Antibody mutations at the FDX-ACB domain of phenylalanine-tRNA ligase

The target was the FDX-ACB domain of the phenylalanine-tRNA ligase beta subunit from Mesoplasma florum. The site comprised mainly one face of a helix, an adjacent strand and the nearby loops. The binder was an antibody Fv, and residues are numbered sequentially along each chain. All structures and outcomes were predicted, and no affinity was measured.

Target sequence: SKFQKSTRDISFELSNDVNFDTIVKAMLKDLNYLTNYKVIDKYSDEQMDKENISSLTVKLSFNSLDHQLTEKEINDDFEKILNNLKELKVKVR

Starting design: VH: QVQLVQSGAEVKKPGASVKVSCKAFGYTFTSGFMHWVRQAPGQGLEWVGWINPKGGAANYAQKFQGRVTMTRDTSISTAYMELSRLRSDDTAVYYCARLLDLDPRGGIWGQGTMVTVSS VL: DIQMTQSPSSVSASVGDRVTIACRASESIEKVLNWYQQRPGKAPQLLIYAASNLASGVPSRFSGSGSGTDFTLTINSLQPEDFATYYCQQLLTPPFTFGGGTKLEIK

A model of the two together, with the target as the first chain:
């Protein structure tokens, strides 16, 4: 693409027992402009270990083949990702 | 029933282009990414790229960057992969597939399209 | 890119045997791994998703295990129809790379 990509990071908490495959599939549902993503951090501390949870951070990349994305277009996709994750009852930070 | 039906076999000369189609049946075409995977004769599977059919954004494996274009027509639930400047080592079966679907029967593959590149 | 390495590249076994196929990722992919069965001349078919879950219609003699970088596919009572090539694929992040395949030959 000739257009500059945009990135956003998202962090959320999940039970260590949650199947990450399910998270990935839900995160990708019904998006317009997402082109790539990467898990860039997995965090836990002593209290979270006791609660059997972890925090994940994912870098999301958005682009288009035919125009420079507007902030609204990116935010619309980002909000869909947030909603898809909330349907799985994960806590978004 | 969920099904992906691909266009028929193609024979091409080096330097030409080929465009393979993949029509989806039995589910909402725009609900997830369409993947393209190829397999040279006697060889393993190779991921070519994927397209988000809703907005048309695609991402390609670096090996194909600059030679592959993935598109779709949502009005007929059809995805396309075009590969240009064909070489003999592009001879392969090309598959479309749904690989990251929430459907428990995920991993739906088309029947494959043989593309033969020869002089 | 995440490299996926399968072993062995081929295996010969008898009907009724237990066969184990290994798949190793170059970095953690959690459990985001599929196994496919490909019979000669046919498209791949999903066998196992998320490392250990059987796809619809797959016989219970198939099982998968592993997390992180080391994964296995096991066939507990090999049947003649299991003659095929088996592939793993990581689905954590693009590019969604495959292992090199394991050809299972039935004697």
């Amino acid at each position: 693409s000739k257009f500059q990509k945009s990135t956003r990071d998202i962090s959320f908490e999940l039970s260590n027992d949650v199947n990450f495959d399910t998270i990935v599939k839900a995160m990708l549902k019904d998006l317009n402009y997402l082109t790539n993503y990467k898990v860039i951090d997995k965090y836990s501390d002593e209290q979270m270990d006791k609660e059997n949870i972890s925090s994940l951070t994912v870098k999301l990349s958005f682009n288009s083949l035919d125009h420079q994305l507007t902030e609204k277009e990116i935010n619309d996709d980002f909000e869909k990702i947030l909603n898809n994750l909330k349907e799985l009852k994960v806590k978004v930070r | 029933q969920v099904q992906l039906v691909q266009s028929g076999a193609e024979v091409k000369k080096p330097g030409a282009s080929v465009k393979v189609s993949c029509k989806a049946f039995g589910y909402t075409f725009t609900s997830g990414f369409m993947h393209w995977v190829r397999q040279a004769p006697g060889q393993g599977l190779e991921w070519v790229g994927w397209i988000n059919p809703k907005g048309g954004a695609a991402n390609y494996a670096q090996k194909f960057q600059g030679r592959v274009t993935m598109t779709r027509d949502t009005s007929i639930s059809t995805a396309y992969m075009e590969l240009s400047r064909l070489r003999s080592d592009d001879t392969a079966v090309y598959y479309c597939a749904r690989l990251l679907d929430l459907d428990p029967r995920g991993g739906i593959w088309g029947q494959g399209t043989m593309v033969t590149v020869s002089s | 890119d995440i490299q996926m390495t399968q072993s062995p590249s081929s295996v010969s076994a008898s009907v009724g045997d237990r066969v184990t196929i290994a798949c190793r990722a170059s970095e953690s992919i959690e459990k985001v791994l599929n196994w496919y069965q490909q019979r000669p001349g046919k498209a791949p078919q999903l066998l196992i998703y998320a490392a250990s879950n059987l796809a619809s219609g797959v016989p219970s003699r198939f099982s998968g295990s592993g997390s992180g970088t080391d994964f296995t596919l096991t066939i507990n009572s090999l049947q003649p129809e299991d003659f095929a090539t088996y592939y793993c694929q990581q689905l954590l992040t693009p590019p969604f790379t495959f292992g090199g395949g394991t050809k299972l030959e039935i004697k």

In the starting model, the heavy chain covered the target from V24 to Y37, while the light chain met target F20, D21, Y37, V39 and K42. Each round was made from, and compared with, the working design, meaning the highest-ranked design up to that point.

Round 1. Heavy L100N, heavy L102P and light V32L were introduced together. In CDR-H3, L100 had rested on target V24 and L28, and L102 on target K25, A26 and K29; V32 of CDR-L1 had touched target F20 and D21. The ranking was essentially unchanged, and the starting design was retained. Heavy N100 only grazed the target, heavy P102 contacted target K25, and light L32 kept both partners. Asparagine is a poor match for a nonpolar patch, so a cost there may have offset a benefit elsewhere.

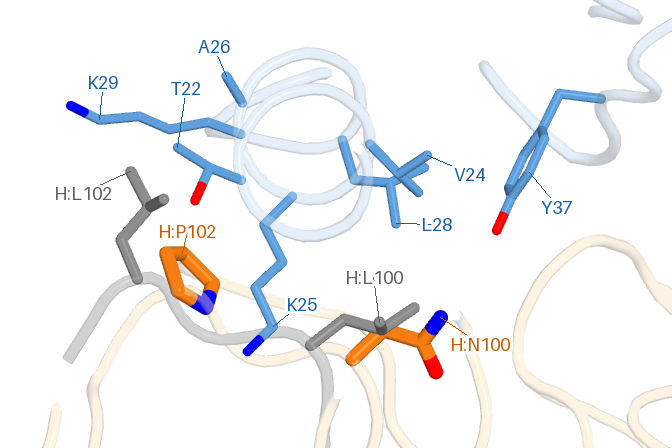
Heavy L100N and L102P near target V24, K25, L28 and K29, with old side chains in gray, new ones in orange and target residues in blue. Only one of the repeated predictions is pictured each time, with dashes for its possible hydrogen bonds; the text follows the consensus of the predictions, so the two can differ.

Round 2. Heavy L99G removed a CDR-H3 side chain that had no persistent contact with the target. The variant ranked lower. Glycine made no contact either, although light V32 lost target D21, heavy L102 reached it, and heavy N59 engaged target T35. The leucine may have supported the loop's shape, but the contacts did not establish a cause.

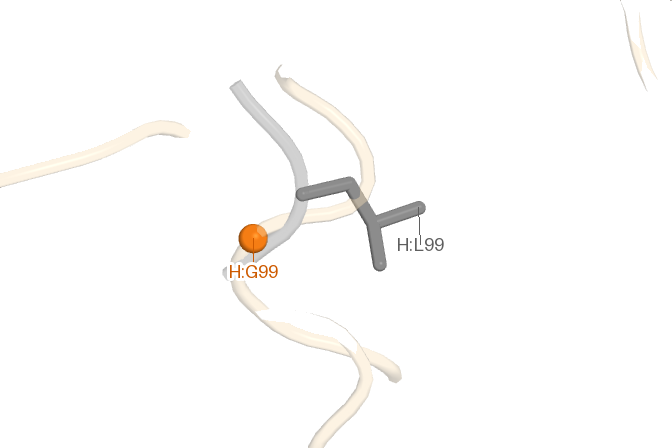
Heavy L99G, with no target residue near enough to be shown.

Round 3. Light A50T altered a CDR-L2 residue that lay against target D21. The calculation disfavored it. Threonine touched target N19 and D21 and hydrogen-bonded to the latter, while light V32 lost its contact with D21. The branched side chain may have disturbed a close fit around the aspartate, at a cost that the added hydrogen bond did not repay.

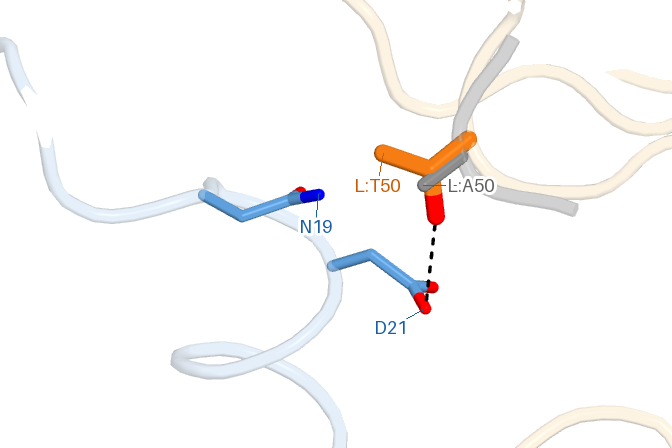
Light A50T beside target N19 and D21.

Round 4. Heavy A58V enlarged a CDR-H2 residue that only brushed target T35. It ranked about level with the working design and was not kept. Valine reached target L65, heavy N59 hydrogen-bonded to the target T35 backbone, and light T93 met target Y37. Why these added contacts brought no advantage was unclear.

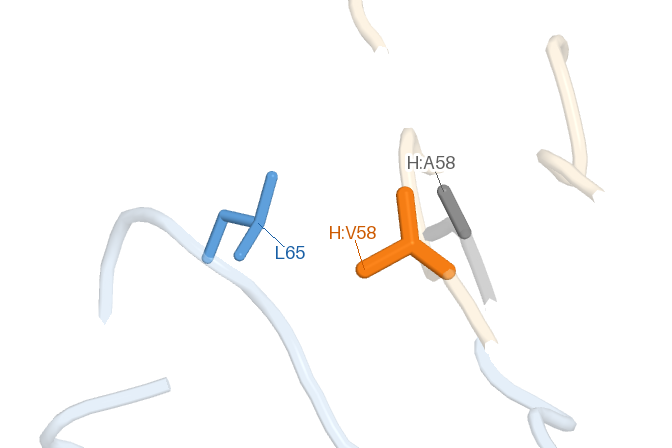
Heavy A58V and target L65.

Round 5. Heavy L102P was made alone, replacing the CDR-H3 leucine that lay along target K25, A26 and K29. The modelled interface improved, and this variant became the working design. Proline contacted only target K29, so broader packing was not the explanation. Its ring restricts the backbone and may have held the loop in a suitable shape against the helix. The result also suggested that one or both accompanying mutations had masked this benefit in round 1.

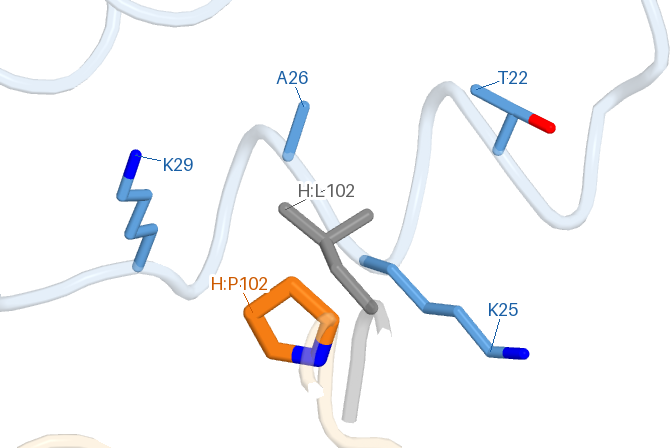
Heavy L102P alongside target T22, K25, A26 and K29.

Round 6. Heavy F33I replaced the CDR-H1 aromatic ring that sat against target L28 and L34. A large predicted loss followed. Isoleucine made no lasting contact with the target. Although also hydrophobic, it is shorter and branches near the backbone, so it probably could not reach the two leucines.

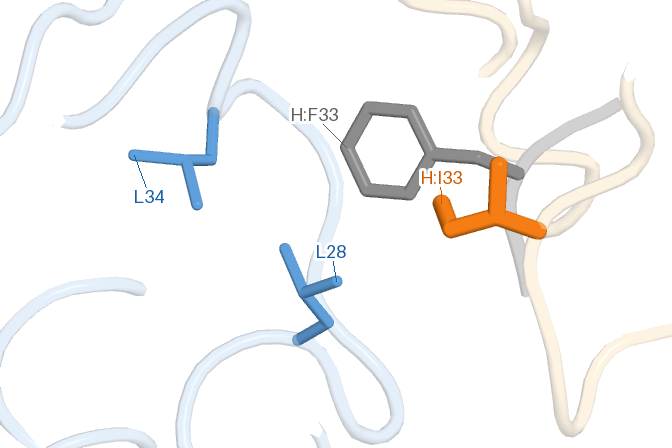
Heavy F33I with target L28 and L34.

Round 7. Heavy L100M changed the CDR-H3 leucine that now touched target V24, K25 and L28. The calculation showed no clear preference, and leucine stayed. Methionine retained only the contact with target L28. A flexible nonpolar side chain of similar size was apparently an adequate substitute.

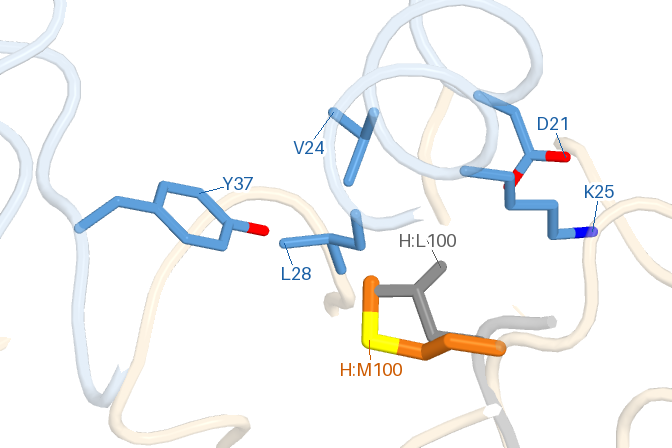
Heavy L100M near target D21, V24, K25, L28 and Y37.

Round 8. Heavy G55L and G56S in CDR-H2 were combined with light P94G in CDR-L3. Heavy G55 had shared a backbone hydrogen bond with target N32, heavy G56 had skimmed target L65, and light P94 had rested on target N36 and Y37. The modelled interface deteriorated sharply. The antibody shifted, placing heavy L55 against target Y33, L34 and T35, while heavy S56 and light G94 made only marginal contact. Heavy W50 lost its packing on target L28 and its hydrogen bond to T35, and heavy N52 lost its bond to target L31. Bulk in the glycine turn or removal of the proline ring could each have displaced the antibody, but their effects were not separated.

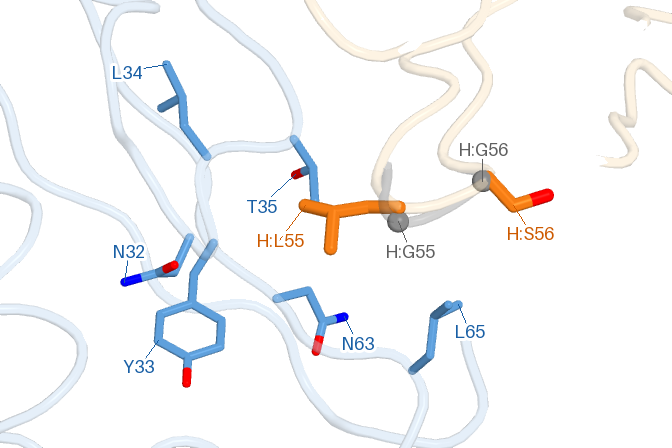
Heavy G55L and G56S near target N32, Y33, L34, T35 and L65, with the old binder superimposed on the new pose.

Round 9. The mutations were heavy S31R, heavy N52W and light K31H. Heavy S31 in CDR-H1 had lightly touched target K29 and D30, and heavy N52 in CDR-H2 had hydrogen-bonded to the backbone of target L31, N32 and L34. Light K31 in CDR-L1 had no stable contact. This variant ranked far lower. It could not be placed reliably on the target, so its contacts were unknown. Exchanging a compact hydrogen-bonding amide for a bulky indole was a plausible cause, though the other mutations may have contributed.

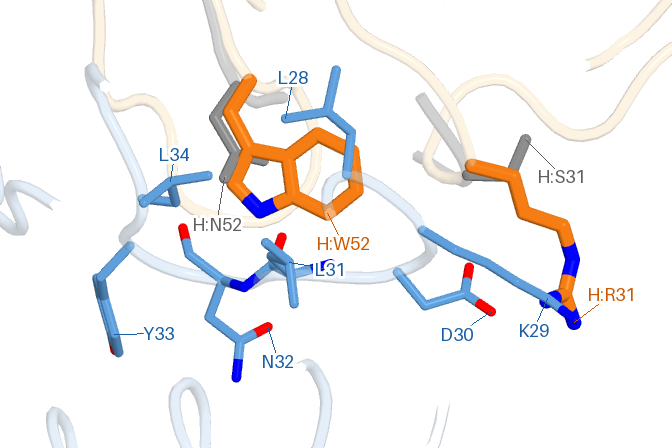
Heavy N52W and S31R beside target residues L28 to L34, with the variant superimposed on the earlier design's pose.

Round 10. Heavy G56E added a side chain where CDR-H2 had made only glancing contact with target L65. The result was a predicted gain, and the mutation entered the working design. Glutamate packed against target L65, and heavy W50 gained packing on target T35. The nonpolar stem of the glutamate may have contributed enough to outweigh placing its charge near the acidic target D66.

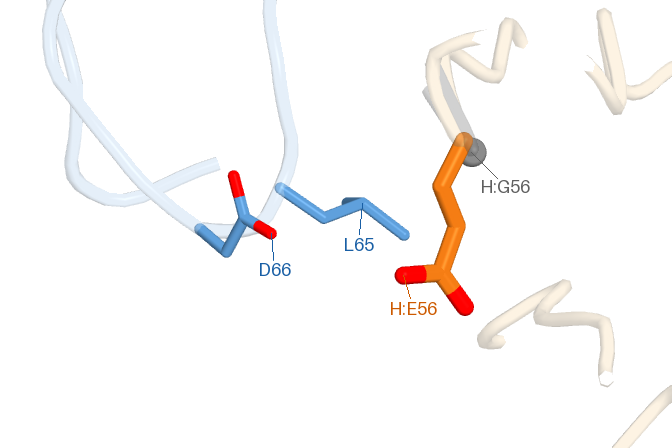
Heavy G56E next to target L65 and D66.

Round 11. Heavy A57V enlarged the next CDR-H2 residue, which at this stage touched target Y33. It was strongly disfavored by the calculation. Valine contacted target Y33 and T35. Some contacts formed elsewhere, but heavy W50 lost packing on target T35, heavy N52 lost packing on target N32, and the salt bridge from heavy K54 to target D30 disappeared. In this background, with glutamate at heavy position 56, accommodating the valine may have pulled the rest of the loop out of place.

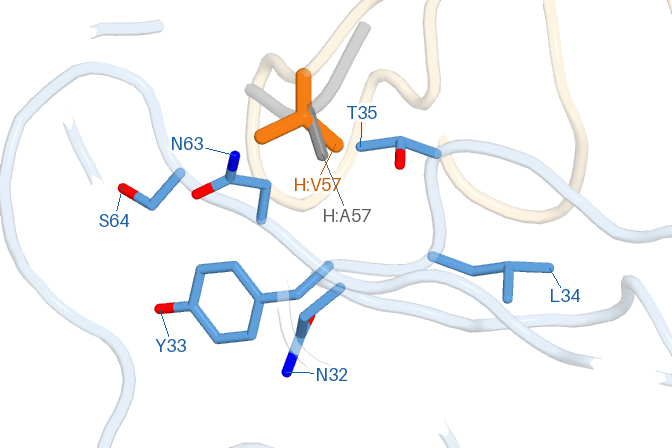
Heavy A57V among target N32, Y33, L34, T35, N63 and S64.

Round 12. Light N53S shortened a CDR-L2 residue with no sustained target contact. The ranking hardly moved, and the working design stood. Serine likewise stayed clear of the target, consistent with a conservative change outside the interface.

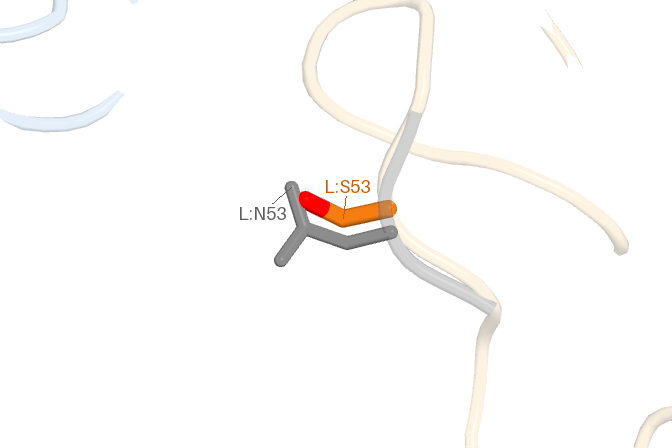
Light N53S, with no target residue within drawing range.

Round 13. Heavy E56G, A57V and R105D were made together. In CDR-H2, E56 had lain against target L65 and near D66, and A57 had touched target Y33; R105 in CDR-H3 had no regular target partner. The combination ranked higher and became the working design. The restored glycine scarcely reached target L65, but valine now packed against target T35, S64 and L65. Heavy F33 gained target L34 and T35, and heavy S31 formed a backbone hydrogen bond with target D30. Hydrogen bonds from heavy W50 to target T35 and from heavy N52 to target N32 were lost. The contrast with round 11 showed that the valine's surroundings mattered. Glycine may have let it settle against target L65, but an indirect effect of the charge reversal at heavy position 105 could not be excluded.

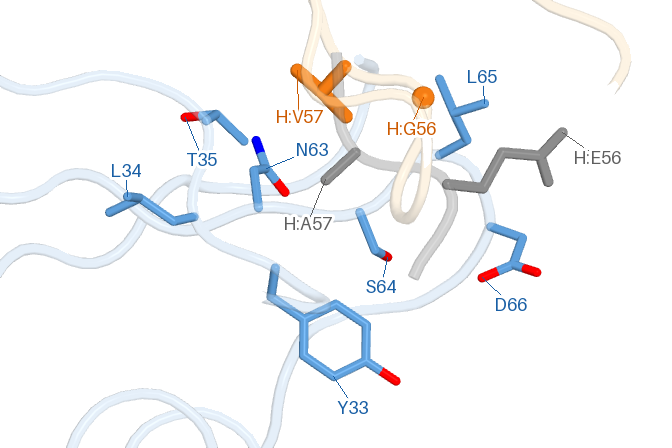
Heavy A57V and E56G near target Y33, T35, S64, L65 and D66.

Round 14. Heavy L100M and P102Y were combined with light T93I. In CDR-H3, L100 had contacted target V24 and L28, and P102 target K25. Light T93 in CDR-L3 had packed against target V39 and hydrogen-bonded to its backbone. The predicted loss was large, and no dependable binding orientation emerged. Because methionine alone had been tolerated in round 7, losing the rigid proline or the threonine hydroxyl seemed the likelier cause, although neither mutation was tested singly.

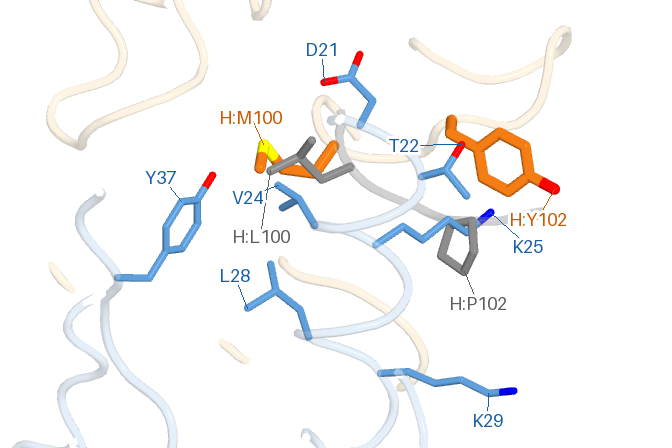
Heavy L100M and P102Y with target D21, V24, K25, L28 and K29.

Round 15. Heavy S31D changed the CDR-H1 serine whose backbone was hydrogen-bonded to that of target D30. The modelled interface deteriorated. Aspartate sat close to target D30 without that bond, and light V32 lost contact with target D21. Repulsion between the neighboring carboxylates of heavy D31 and target D30 was the likely reason.

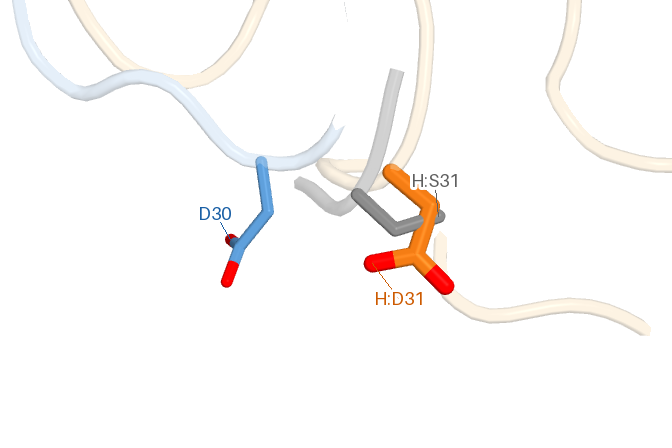
Heavy S31D beside target D30.

The design from round 13 was the best overall. It differed from the start by heavy A57V, L102P and R105D, ranked far higher, and had a confidently predicted interface.

Final design: VH: QVQLVQSGAEVKKPGASVKVSCKAFGYTFTSGFMHWVRQAPGQGLEWVGWINPKGGVANYAQKFQGRVTMTRDTSISTAYMELSRLRSDDTAVYYCARLLDPDPDGGIWGQGTMVTVSS VL: DIQMTQSPSSVSASVGDRVTIACRASESIEKVLNWYQQRPGKAPQLLIYAASNLASGVPSRFSGSGSGTDFTLTINSLQPEDFATYYCQQLLTPPFTFGGGTKLEIK

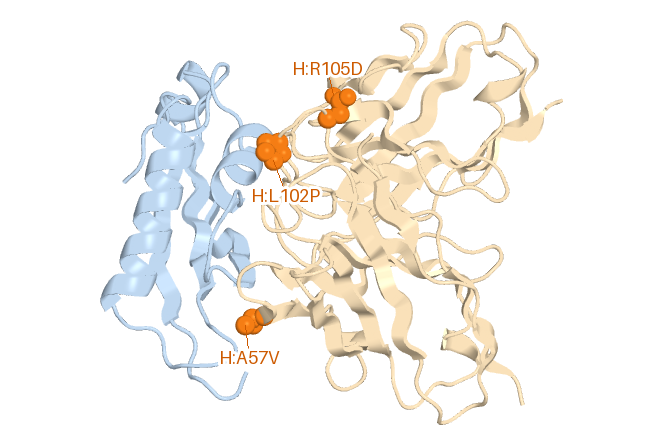
The final complex, with the target in pale blue, the binder in pale orange and side chains that differ from the start as orange spheres.

Overall, the predictions favored aromatic and nonpolar cover for target V24, L28, L34 and Y37, supplied by heavy F33, W50 and L100. Heavy position 33 appeared to need the reach of a ring, whereas position 100 accepted leucine or methionine. Proline was preferred to leucine at heavy position 102, beside the target helix. Along the target loop from D30 to L34, the favored design used backbone hydrogen bonds from small residues, heavy S31, N52 and G55, plus a salt bridge from heavy K54. Packing on target L65 accompanied gains with either heavy E56 or heavy V57, the latter together with G56 and D105, but brought none from heavy position 58.

On the light chain, the favored model kept compact V32 and A50 at target D21. Light residues 91 to 94 and F96 lined the target strand from Y37 to V39 with nonpolar packing and hydrogen bonds, including one from the T93 hydroxyl, and light E27 paired with target K42.

The predictions argued against aspartate at heavy position 31, glycine at heavy position 99, threonine at light position 50, and heavy E56 combined with V57. With less certainty, because the mutations came in groups, they also disfavored bulky residues at heavy positions 52 and 55, tyrosine at heavy position 102, and the loss of light T93 or P94.